# Shaping an antibody against Drosophila Pdzd8

The surface in question on PDZ domain-containing protein 8 (Pdzd8) of Drosophila melanogaster is largely helical, with strands and loops alongside, and mixes hydrophobic, polar and charged side chains. The binder is an antibody Fv. All structures and binding effects described here are model predictions, not experimental findings.

Target sequence: HQESLRRASALVSLNFVMQFLFHEFKNSNRVRKWFYRKLSIELDELISKTTTGKLLDKLTIKELELGDQFPDVKSLSVHNVELDKDEQRIENLDLLLDINYVGNFTTSIDADMVLGKKGSITLRVKQLSGMARLQFTRKPYTHWSISFLGDPELILDIESKYQGRQMQSNITNLISNQIRKAVRRKHTLPNYKLRYKP

Starting antibody: VH: QVQLVQSGAEVKKPGASVKVSCKASGGTFSSYAIHWVRQAPGQGLEWIGWIIPLFGIANYNQKFKNRVTMTRDTSTSTAYMELSRLRSEDTAVYYCARGSYTDSGYEYFDYWGQGTTLTVSS VL: DIQMTQSPSSLSASVGDRVTITCKASQSVSYKGDSYMNWYQQKPGKAPKLLIYAASSLQSGVPSRFSGSGSGTDFTLTISPVQAEDFATYYCQQSYEDPYTFGAGTKLELK

Modelled complex:
């Protein structure tokens, strides 16, 4: 009972600090450029790996808004810690986090298609929640990664347009489902090199 | 009232190709995924893939990826599936079906073509 | 690939009976209370016809004697009361992940 209350207090403090840092830095040019680069890499991979890419001339991230909240951490535990031979450095650190995100991350992507056709998608993440694994490892190289252990709860608002007109709901629903399937297909998000170089 | 009308039966030799058509009428064509499903004699149903006619985007079951091509002609509201390097195992009835999605992302096949019988024999 | 196992492979029933057909997926096809399971009816020489989508939602124009239930890996199609026109083969189908897969079918034969 008291141990449960102490853990709850620590999580409240953690969440407060994270929300504070998020609001202090979410509009920084550096943070926004990082997200633009990351999203651009995922879009380029989509184009190169699908038949869809043959119809697309260019994808442009028109808007990127990080939203109004940082993910809320409902629980945090250390799953595994490994040290090097000299026990001076962490070789591997596994954290399990139960997260709930309702911060309305929003991105708008314009598609220039063949024959001068134009499309656009505005995606808003209304909810992303689940048990996530946050791993630090030095092998094969030093990086962080994050992935969900099972299918996360993912609720998306999608608006899509073709030639300036809103697409029919069936197409928007198809796009939403393909995004959801892509997330489910990889139970693990792409590995992130969460490295800060001044 | 949506109807899907497919091309007629085909007889082919191993190694050949077949192209099956699926013409839609009575509803919106370009914004619905057209799925292809086959059924070998006395067997169950096997999903081949889909195409979105509006964009010409196709997605294939990996089993068929190197042998199947899906295309469309939006001016005639017709979807096509071409299967190459035919084998005797490809003998089946080939169906086109319209895929519908709900707001929650449920996909189901609400309208089906009458089927096209393909026989592959020496 | 998600395997769909239907049982029984065939069954006989009289008009007026209640019949139950089951479908078991090799892994969950449900997510946060949503189940990606459809049921189709196919009569000899005809294309399949959608009966149930989302495990329990009745397609427009389908008689209310058809009902679906289940979640996770276990799903059920119930026909009550069976009518003479219900003689057919019934297939379950998951739309949870690619490739979409169907059960092997359950043949309902009227006595």
């Amino acid at each position: 009972h008291q141990e449960s209350l102490r853990r709850a207090s620590a999580l409240v403090s953690l969440n407060f600090v994270m929300q504070f840092l998020f609001h202090e830095f979410k509009n920084s040019n550096r943070v926004r450029k990082w997200f633009y680069r990351k999203l651009s890499i995922e879009l380029d991979e989509l184009i190169s790996k699908t038949t869809t890419g043959k119809l697309l001339d260019k994808l442009t991230i028109k808007e990127l808004e990080l939203g109004d909240q940082f993910p809320d951490v409902k629980s945090l535990s250390v799953h595994n810690v490994e040290l090097d031979k000299d026990e001076q450095r962490i070789e591997n650190l596994d954290l399990l986090l139960d997260i709930n995100y309702v911060g309305n991350f929003t991105t708008s992507i314009d598609a220039d298609m063949v024959l001068g056709k134009k499309g656009s998608i505005t995606l808003r993440v209304k909810q992303l929640s689940g048990m996530a694994r946050l791993q630090f490892t030095r092998k094969p190289y030093t990086h962080w990664s994050i992935s969900f252990l099972g299918d996360p709860e993912l609720i998306l608002d999608i608006e899509s347009k073709y030639q300036g007109r809103q697409m029919q709901s069936n197409i928007t629903n198809l796009i939403s489902n393909q995004i959801r399937k892509a997330v489910r297909r990889k139970h693990t998000l792409p590995n992130y090199k969460l490295r800060y170089k001044p | 009232q949506v109807q899907l009308v497919q091309s007629g039966a085909e007889v082919k030799k191993p190694g050949a190709s077949v192209k099956v058509s699926c013409k839609a009428s009575g509803g919106t064509f370009s914004s619905y995924a057209i799925h292809w499903v086959r059924q070998a004699p006395g067997q169950g149903l096997e999903w081949i893939g889909w195409i979105i006619p509006l964009f010409g985007i196709a997605n294939y079951n990996q089993k068929f990826k190197n042998r199947v091509t899906m295309t469309r002609d939006t001016s005639t509201s017709t979807a096509y599936m071409e299967l190459s390097r035919l084998r005797s195992e490809d003998t089946a009835v080939y169906y086109c079906a319209r895929g519908s999605y709900t707001d929650s992302g449920y996909e189901y096949f609400d309208y089906w073509g009458q089927g096209t019988t393909l026989t592959v024999s020496s | 690939d998600i395997q769909m196992t239907q049982s029984p492979s065939s069954l006989s029933a009289s008009v007026g009976d209640r019949v139950t057909i089951t479908c078991k997926a090799s892994q969950s096809v449900s997510y946060k209370g949503d189940s990606y399971m459809n049921w189709y009816q196919q009569k000899p020489g005809k294309a399949p016809k959608l009966l149930i989508y989302a495990a329990s939602s009745l397609q427009s124009g389908v008689p209310s004697r058809f009902s679906g239930s289940g979640s996770g890996t276990d799903f059920t199609l119930t026909i009550s009361p069976v009518q003479a026109e219900d003689f057919a083969t019934y297939y379950c189908q998951q739309s949870y992940e690619d490739p979409y897969t169907f059960g092997a079918g359950t043949k309902l034969e009227l006595k």

Numbering is sequential along each chain, and residues marked heavy or light belong to the antibody. Each variant is built on the current lead, the best design so far.

## Variant 1

The prediction for heavy aspartate 103 to serine lists its effect on binding as null. The change removes a negative charge from CDR-H3, but neither antibody docks convincingly, so the starting design remains the lead.

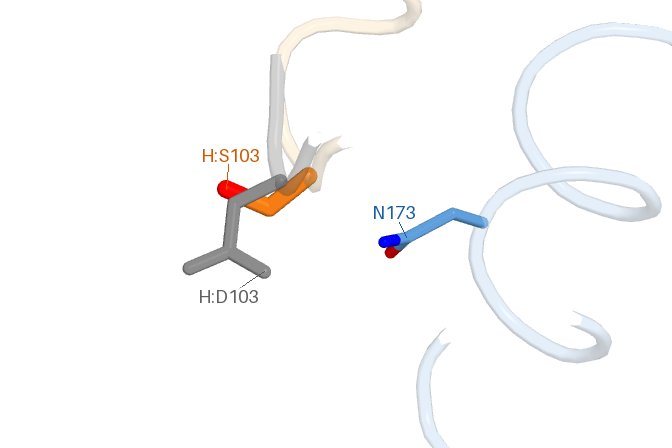
Heavy aspartate 103 (gray) to serine (orange), with target Asn173 in blue. Here and below, any dashes link polar atoms that lie close in one sampled model; a bond that most other predictions lack is treated as absent in the text.

## Variant 2

The complex bearing light lysine 32 to serine is likely no different from that of the current lead. Removing a positive charge from CDR-L1 leaves the placement just as uncertain, and the change is dropped.

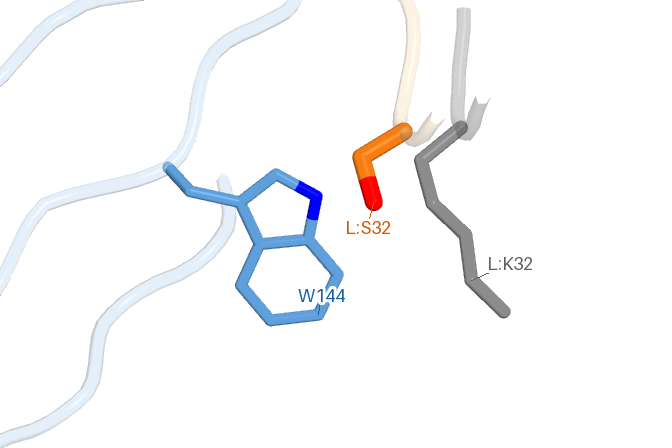
Light lysine 32 to serine, old binder overlaid on the new pose, with target Trp144.

## Variant 3

If we introduce heavy glycine 105 to glutamine, light tyrosine 31 to asparagine and light serine 95 to glutamine, predicted binding stays equally poor. These amides in CDR-H3, CDR-L1 and CDR-L3 yield no dependable contacts to interpret, and none is kept.

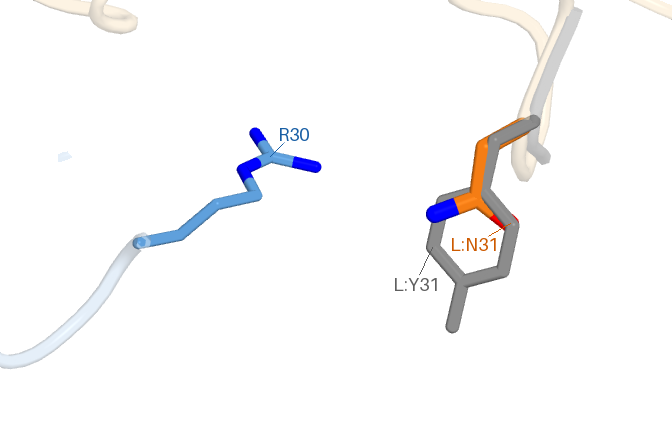
Light tyrosine 31 to asparagine in overlay, with target Arg30.

## Variant 4

Next come heavy alanine 33 to valine and heavy lysine 65 to glutamine. Predicted affinity: greatly improved. The antibody now settles into a credible pose, with heavy Val33 in CDR-H1 resting against target Leu174. Heavy Gln65, in the framework, only grazes target Lys49.

Valine's two extra carbons plausibly suit the hydrophobic leucine, although neither change is tested alone. Both enter the lead.

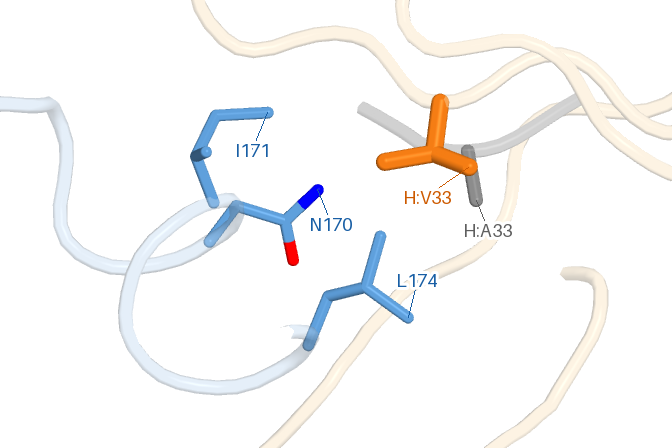
Heavy alanine 33 to valine, with target Asn170, Ile171 and Leu174.

## Variant 5

The binder receives heavy aspartate 103 to serine, light serine 30 to arginine and light lysine 32 to serine. What follows for predicted binding is little net effect.

Light Arg30 forms a salt bridge with target Asp151, where serine has no lasting contact. Light Lys32 leans on target Glu153, whereas its replacement hydrogen-bonds with target Asp151, Pro152, Leu154 and Arg180. Heavy position 103 stays peripheral. However, the pose shifts, and CDR-H3 loses backbone hydrogen bonds to target Asn170 and Asn173. Gains and losses may cancel, and the lead stands.

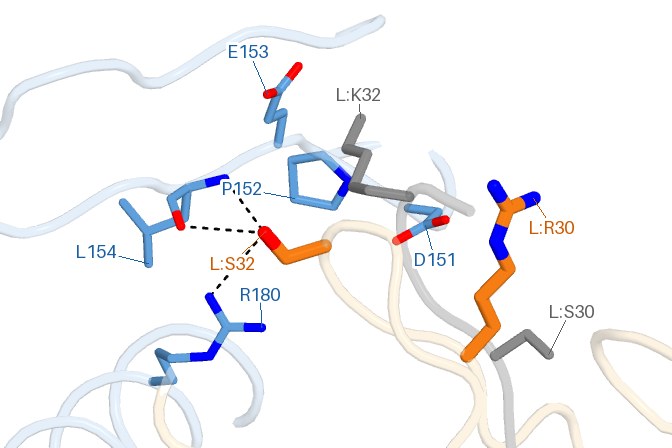
Light lysine 32 to serine and serine 30 to arginine in overlay, with target Asp151 through Leu154 and Arg180.

## Variant 6

For heavy tryptophan 50 to arginine with light lysine 32 to serine, the computed effect on binding is strongly unfavorable. In the lead, heavy Trp50 in CDR-H2 lies against target Leu174 and Gln178. The variant has no reliable placement and is discarded.

Because variant 5 tolerates light Ser32, suspicion falls on the arginine, which would replace an aromatic surface with a charge beside leucine.

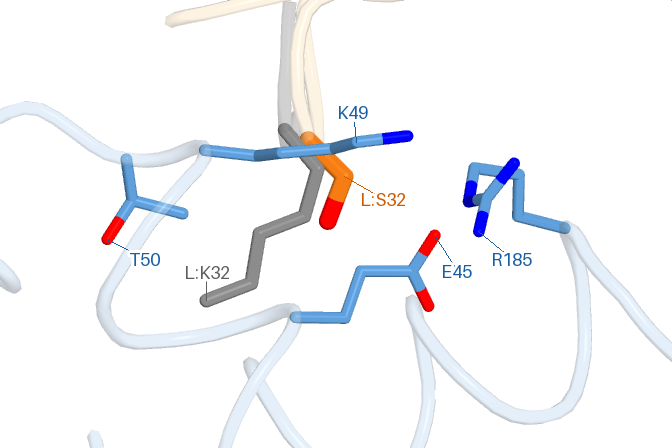
Light lysine 32 to serine in overlay, with target Glu45, Lys49, Thr50 and Arg185.

## Variant 7

The complex bearing heavy aspartate 103 to serine, light tyrosine 31 to phenylalanine and light lysine 32 to serine is predicted to be tighter than that of the current lead.

Without its hydroxyl, light residue 31 gives up hydrogen bonds to the target backbone from Asp151 to Glu153. Its ring instead nestles among target Pro152, Leu154, Arg180 and Arg184, where even the arginines offer nonpolar stems. Light Ser32 bonds to the backbone of target Pro152 and Leu154, while heavy Ser103 only brushes target Asn173.

Elsewhere, heavy Ile57 gains contact with target Leu55, and heavy Glu107 loses its salt bridge to target Lys181. Both serines also appear in variant 5, suggesting that phenylalanine matters, perhaps in partnership with them. All three changes carry forward.

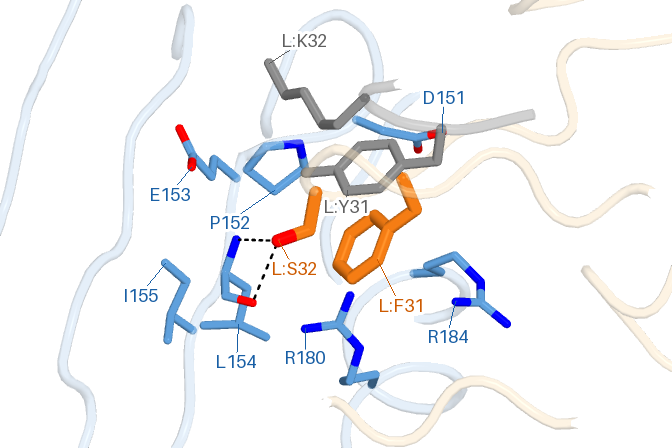
Light tyrosine 31 to phenylalanine and lysine 32 to serine, with target Asp151 through Ile155, Arg180 and Arg184.

## Variant 8

If we change heavy serine 31 to isoleucine, valine 33 to histidine, isoleucine 57 to asparagine and tyrosine 101 to glutamine, plus light serine 32 to tryptophan, we see much looser predicted binding.

No trustworthy pose remains. Three of the replaced heavy residues supply packing in the lead: Val33 on target Leu174, Ile57 on target Thr52 and Leu55, and Tyr101 on target Asn173, Leu174 and Asn177. More polar replacements probably suit those sites poorly. Added bulk may also crowd heavy position 31 against target Gln168 and light position 32 against the target backbone. No single cause can be identified, and nothing is kept.

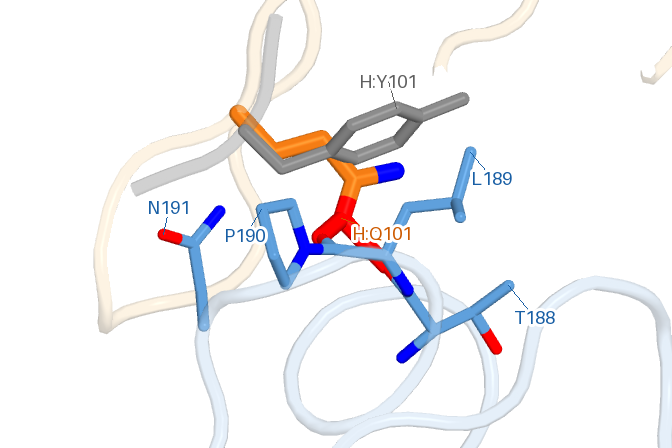
Heavy tyrosine 101 to glutamine in overlay, with target Thr188 through Asn191.

## Variant 9

Now take heavy glycine 27 to tyrosine, tryptophan 50 to tyrosine and alanine 58 to proline, with light serine 30 to arginine and glutamate 97 to aspartate. Modelled affinity: slightly improved.

Two salt bridges appear where contact is otherwise faint or absent: light Arg30 with target Asp151, and light Asp97 in CDR-L3 with target Arg185. Heavy Pro58 accepts a backbone hydrogen bond from target Thr51, which alanine merely skims. Heavy Tyr50, like the tryptophan it replaces, only grazes target Gln178, and heavy position 27 still makes no stable contact. Charge pairing may contribute, but no change is isolated. All five join the lead.

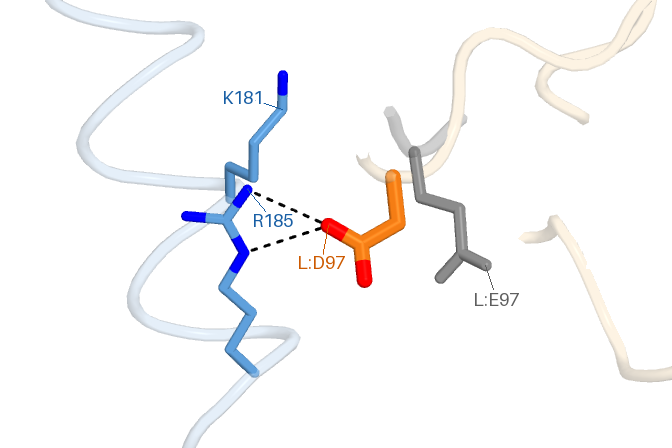
Light glutamate 97 to aspartate, with target Lys181 and Arg185.

## Variant 10

The binder receives heavy isoleucine 52 to valine, heavy glycine 99 to asparagine and light tyrosine 36 to glycine. What follows is a large impairment of predicted binding.

The direct contacts explain little. Heavy Val52 still meets target Leu174, and the other two positions lose only marginal contacts. Elsewhere, heavy Val33 leaves target Leu174 and heavy Ser31 loses its bond to target Asn170. Removing one glycine and adding another may reshape the loops. The lead is retained.

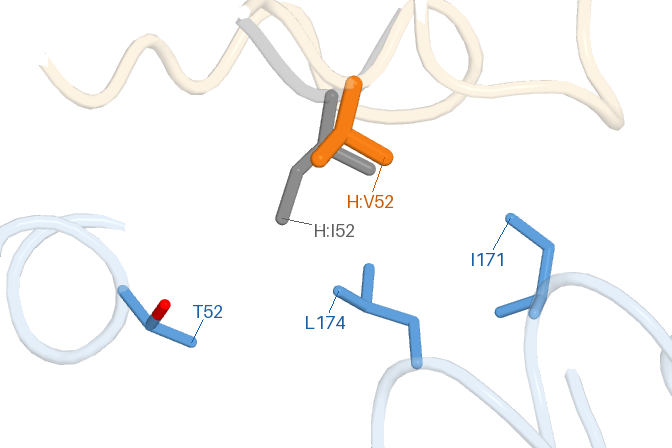
Heavy isoleucine 52 to valine, with target Thr52, Ile171 and Leu174.

## Variant 11

For heavy serine 30 to threonine, leucine 54 to methionine and phenylalanine 55 to tryptophan, the computed effect on binding is about neutral.

In CDR-H2, heavy Met54 keeps leucine's contact with target Ile171 but loses target Tyr162. Heavy Trp55 adds Ile171 to phenylalanine's target partners, Met113, Tyr162 and Met167. Heavy position 30 remains marginal. This hydrophobic patch seems to accept several nonpolar shapes, and the lead is unchanged.

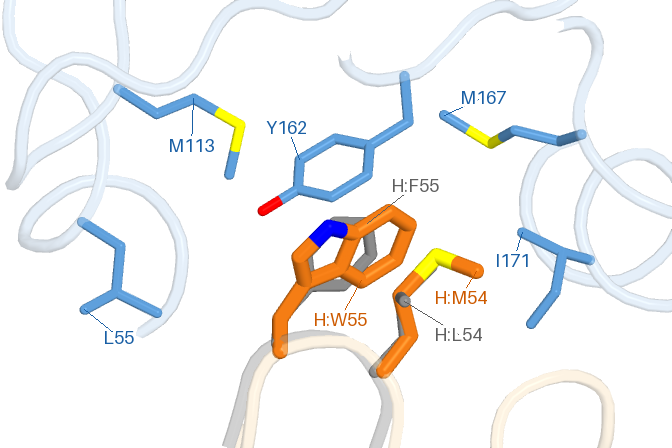
Heavy phenylalanine 55 to tryptophan and leucine 54 to methionine, with target Met113, Tyr162, Met167 and Ile171.

## Variant 12

The complex bearing heavy phenylalanine 55 to tryptophan alone is expected to be about as tight as that of the current lead. The larger ring keeps target Tyr162 and Met167 while trading Met113 for Ile171. Phenylalanine apparently supplies enough aromatic surface, and it stays.

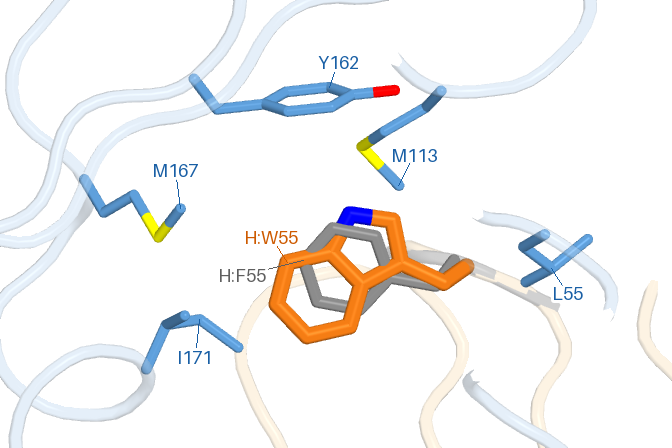
Heavy phenylalanine 55 to tryptophan, with target Leu55, Met113, Tyr162, Met167 and Ile171.

## Variant 13

If we introduce heavy leucine 54 to isoleucine and heavy isoleucine 57 to phenylalanine, predicted binding holds roughly steady. Heavy position 54 still touches target Tyr162 and Ile171, and heavy position 57 still covers target Thr52 and Leu55. Hydrophobic character seems to matter more than exact shape here. Neither change is adopted.

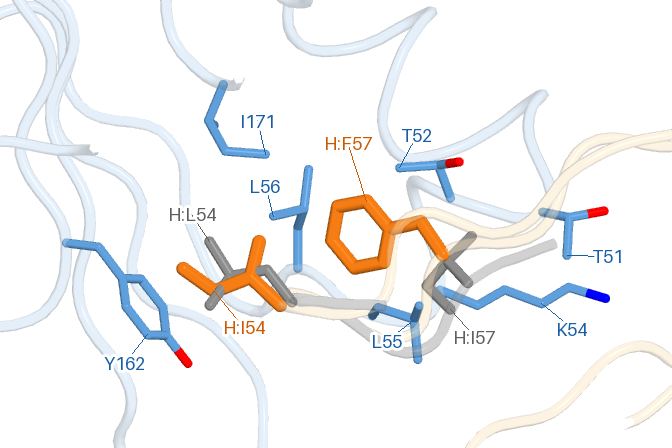
Heavy isoleucine 57 to phenylalanine and leucine 54 to isoleucine, with target Thr52, Leu55, Tyr162 and Ile171.

## Variant 14

Consider heavy serine 30 to threonine, isoleucine 57 to phenylalanine and threonine 102 to aspartate. Predicted affinity: essentially maintained. All three positions keep their partners. Heavy residue 102 in CDR-H3 bonds to target Asn173 through its backbone, which may explain why it tolerates a different side chain. The lead stands.

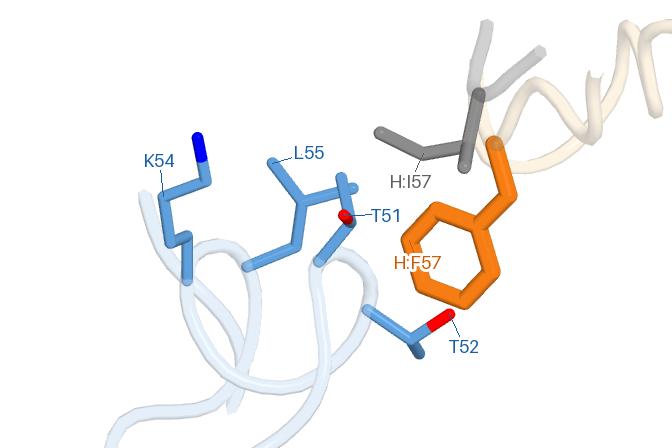
Heavy isoleucine 57 to phenylalanine, with target Thr51, Thr52, Lys54 and Leu55.

## The resulting antibody

The best design is variant 9, which also carries the changes of variants 4 and 7. It is predicted to bind far better than the start, with moderate confidence in its interface.

Final sequence: VH: QVQLVQSGAEVKKPGASVKVSCKASGYTFSSYVIHWVRQAPGQGLEWIGYIIPLFGIPNYNQKFQNRVTMTRDTSTSTAYMELSRLRSEDTAVYYCARGSYTSSGYEYFDYWGQGTTLTVSS VL: DIQMTQSPSSLSASVGDRVTITCKASQSVRFSGDSYMNWYQQKPGKAPKLLIYAASSLQSGVPSRFSGSGSGTDFTLTISPVQAEDFATYYCQQSYDDPYTFGAGTKLELK

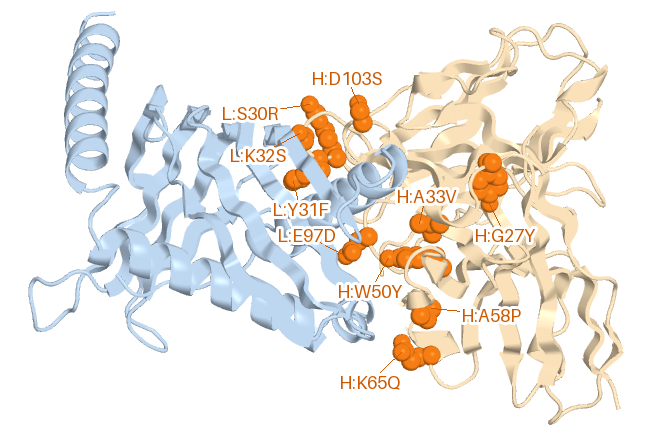
The whole complex, with the target pale blue, the binder pale orange and side chains that differ from the start as orange spheres.

On the heavy chain, the predictions favor nonpolar packing: Val33, Ile52 and Tyr101 around target Leu174, an aromatic ring at position 55 against target Tyr162 and Met167, and hydrophobic residues at 54 and 57. Extra bulk at 55 or 57 brings no clear gain. The CDR-H3 backbone supplies hydrogen bonds along the target helix from Asn170 to Arg180.

On the light chain, they favor Phe31 beside a small, hydrogen-bonding Ser32 near target Pro152 and Leu154. Complementary charges complete the site, with light Arg30 facing target Asp151, and light Asp97 and Asp98 facing the basic patch of target Lys181 and Arg185.

The cautions all come from combined changes, so each is tentative. The predictions disfavor arginine at heavy 50, polar replacements for heavy Val33, Ile57 and Tyr101, bulk at heavy 31 or light 32, and trimming heavy Ile52 while replacing heavy Gly99 and light Tyr36.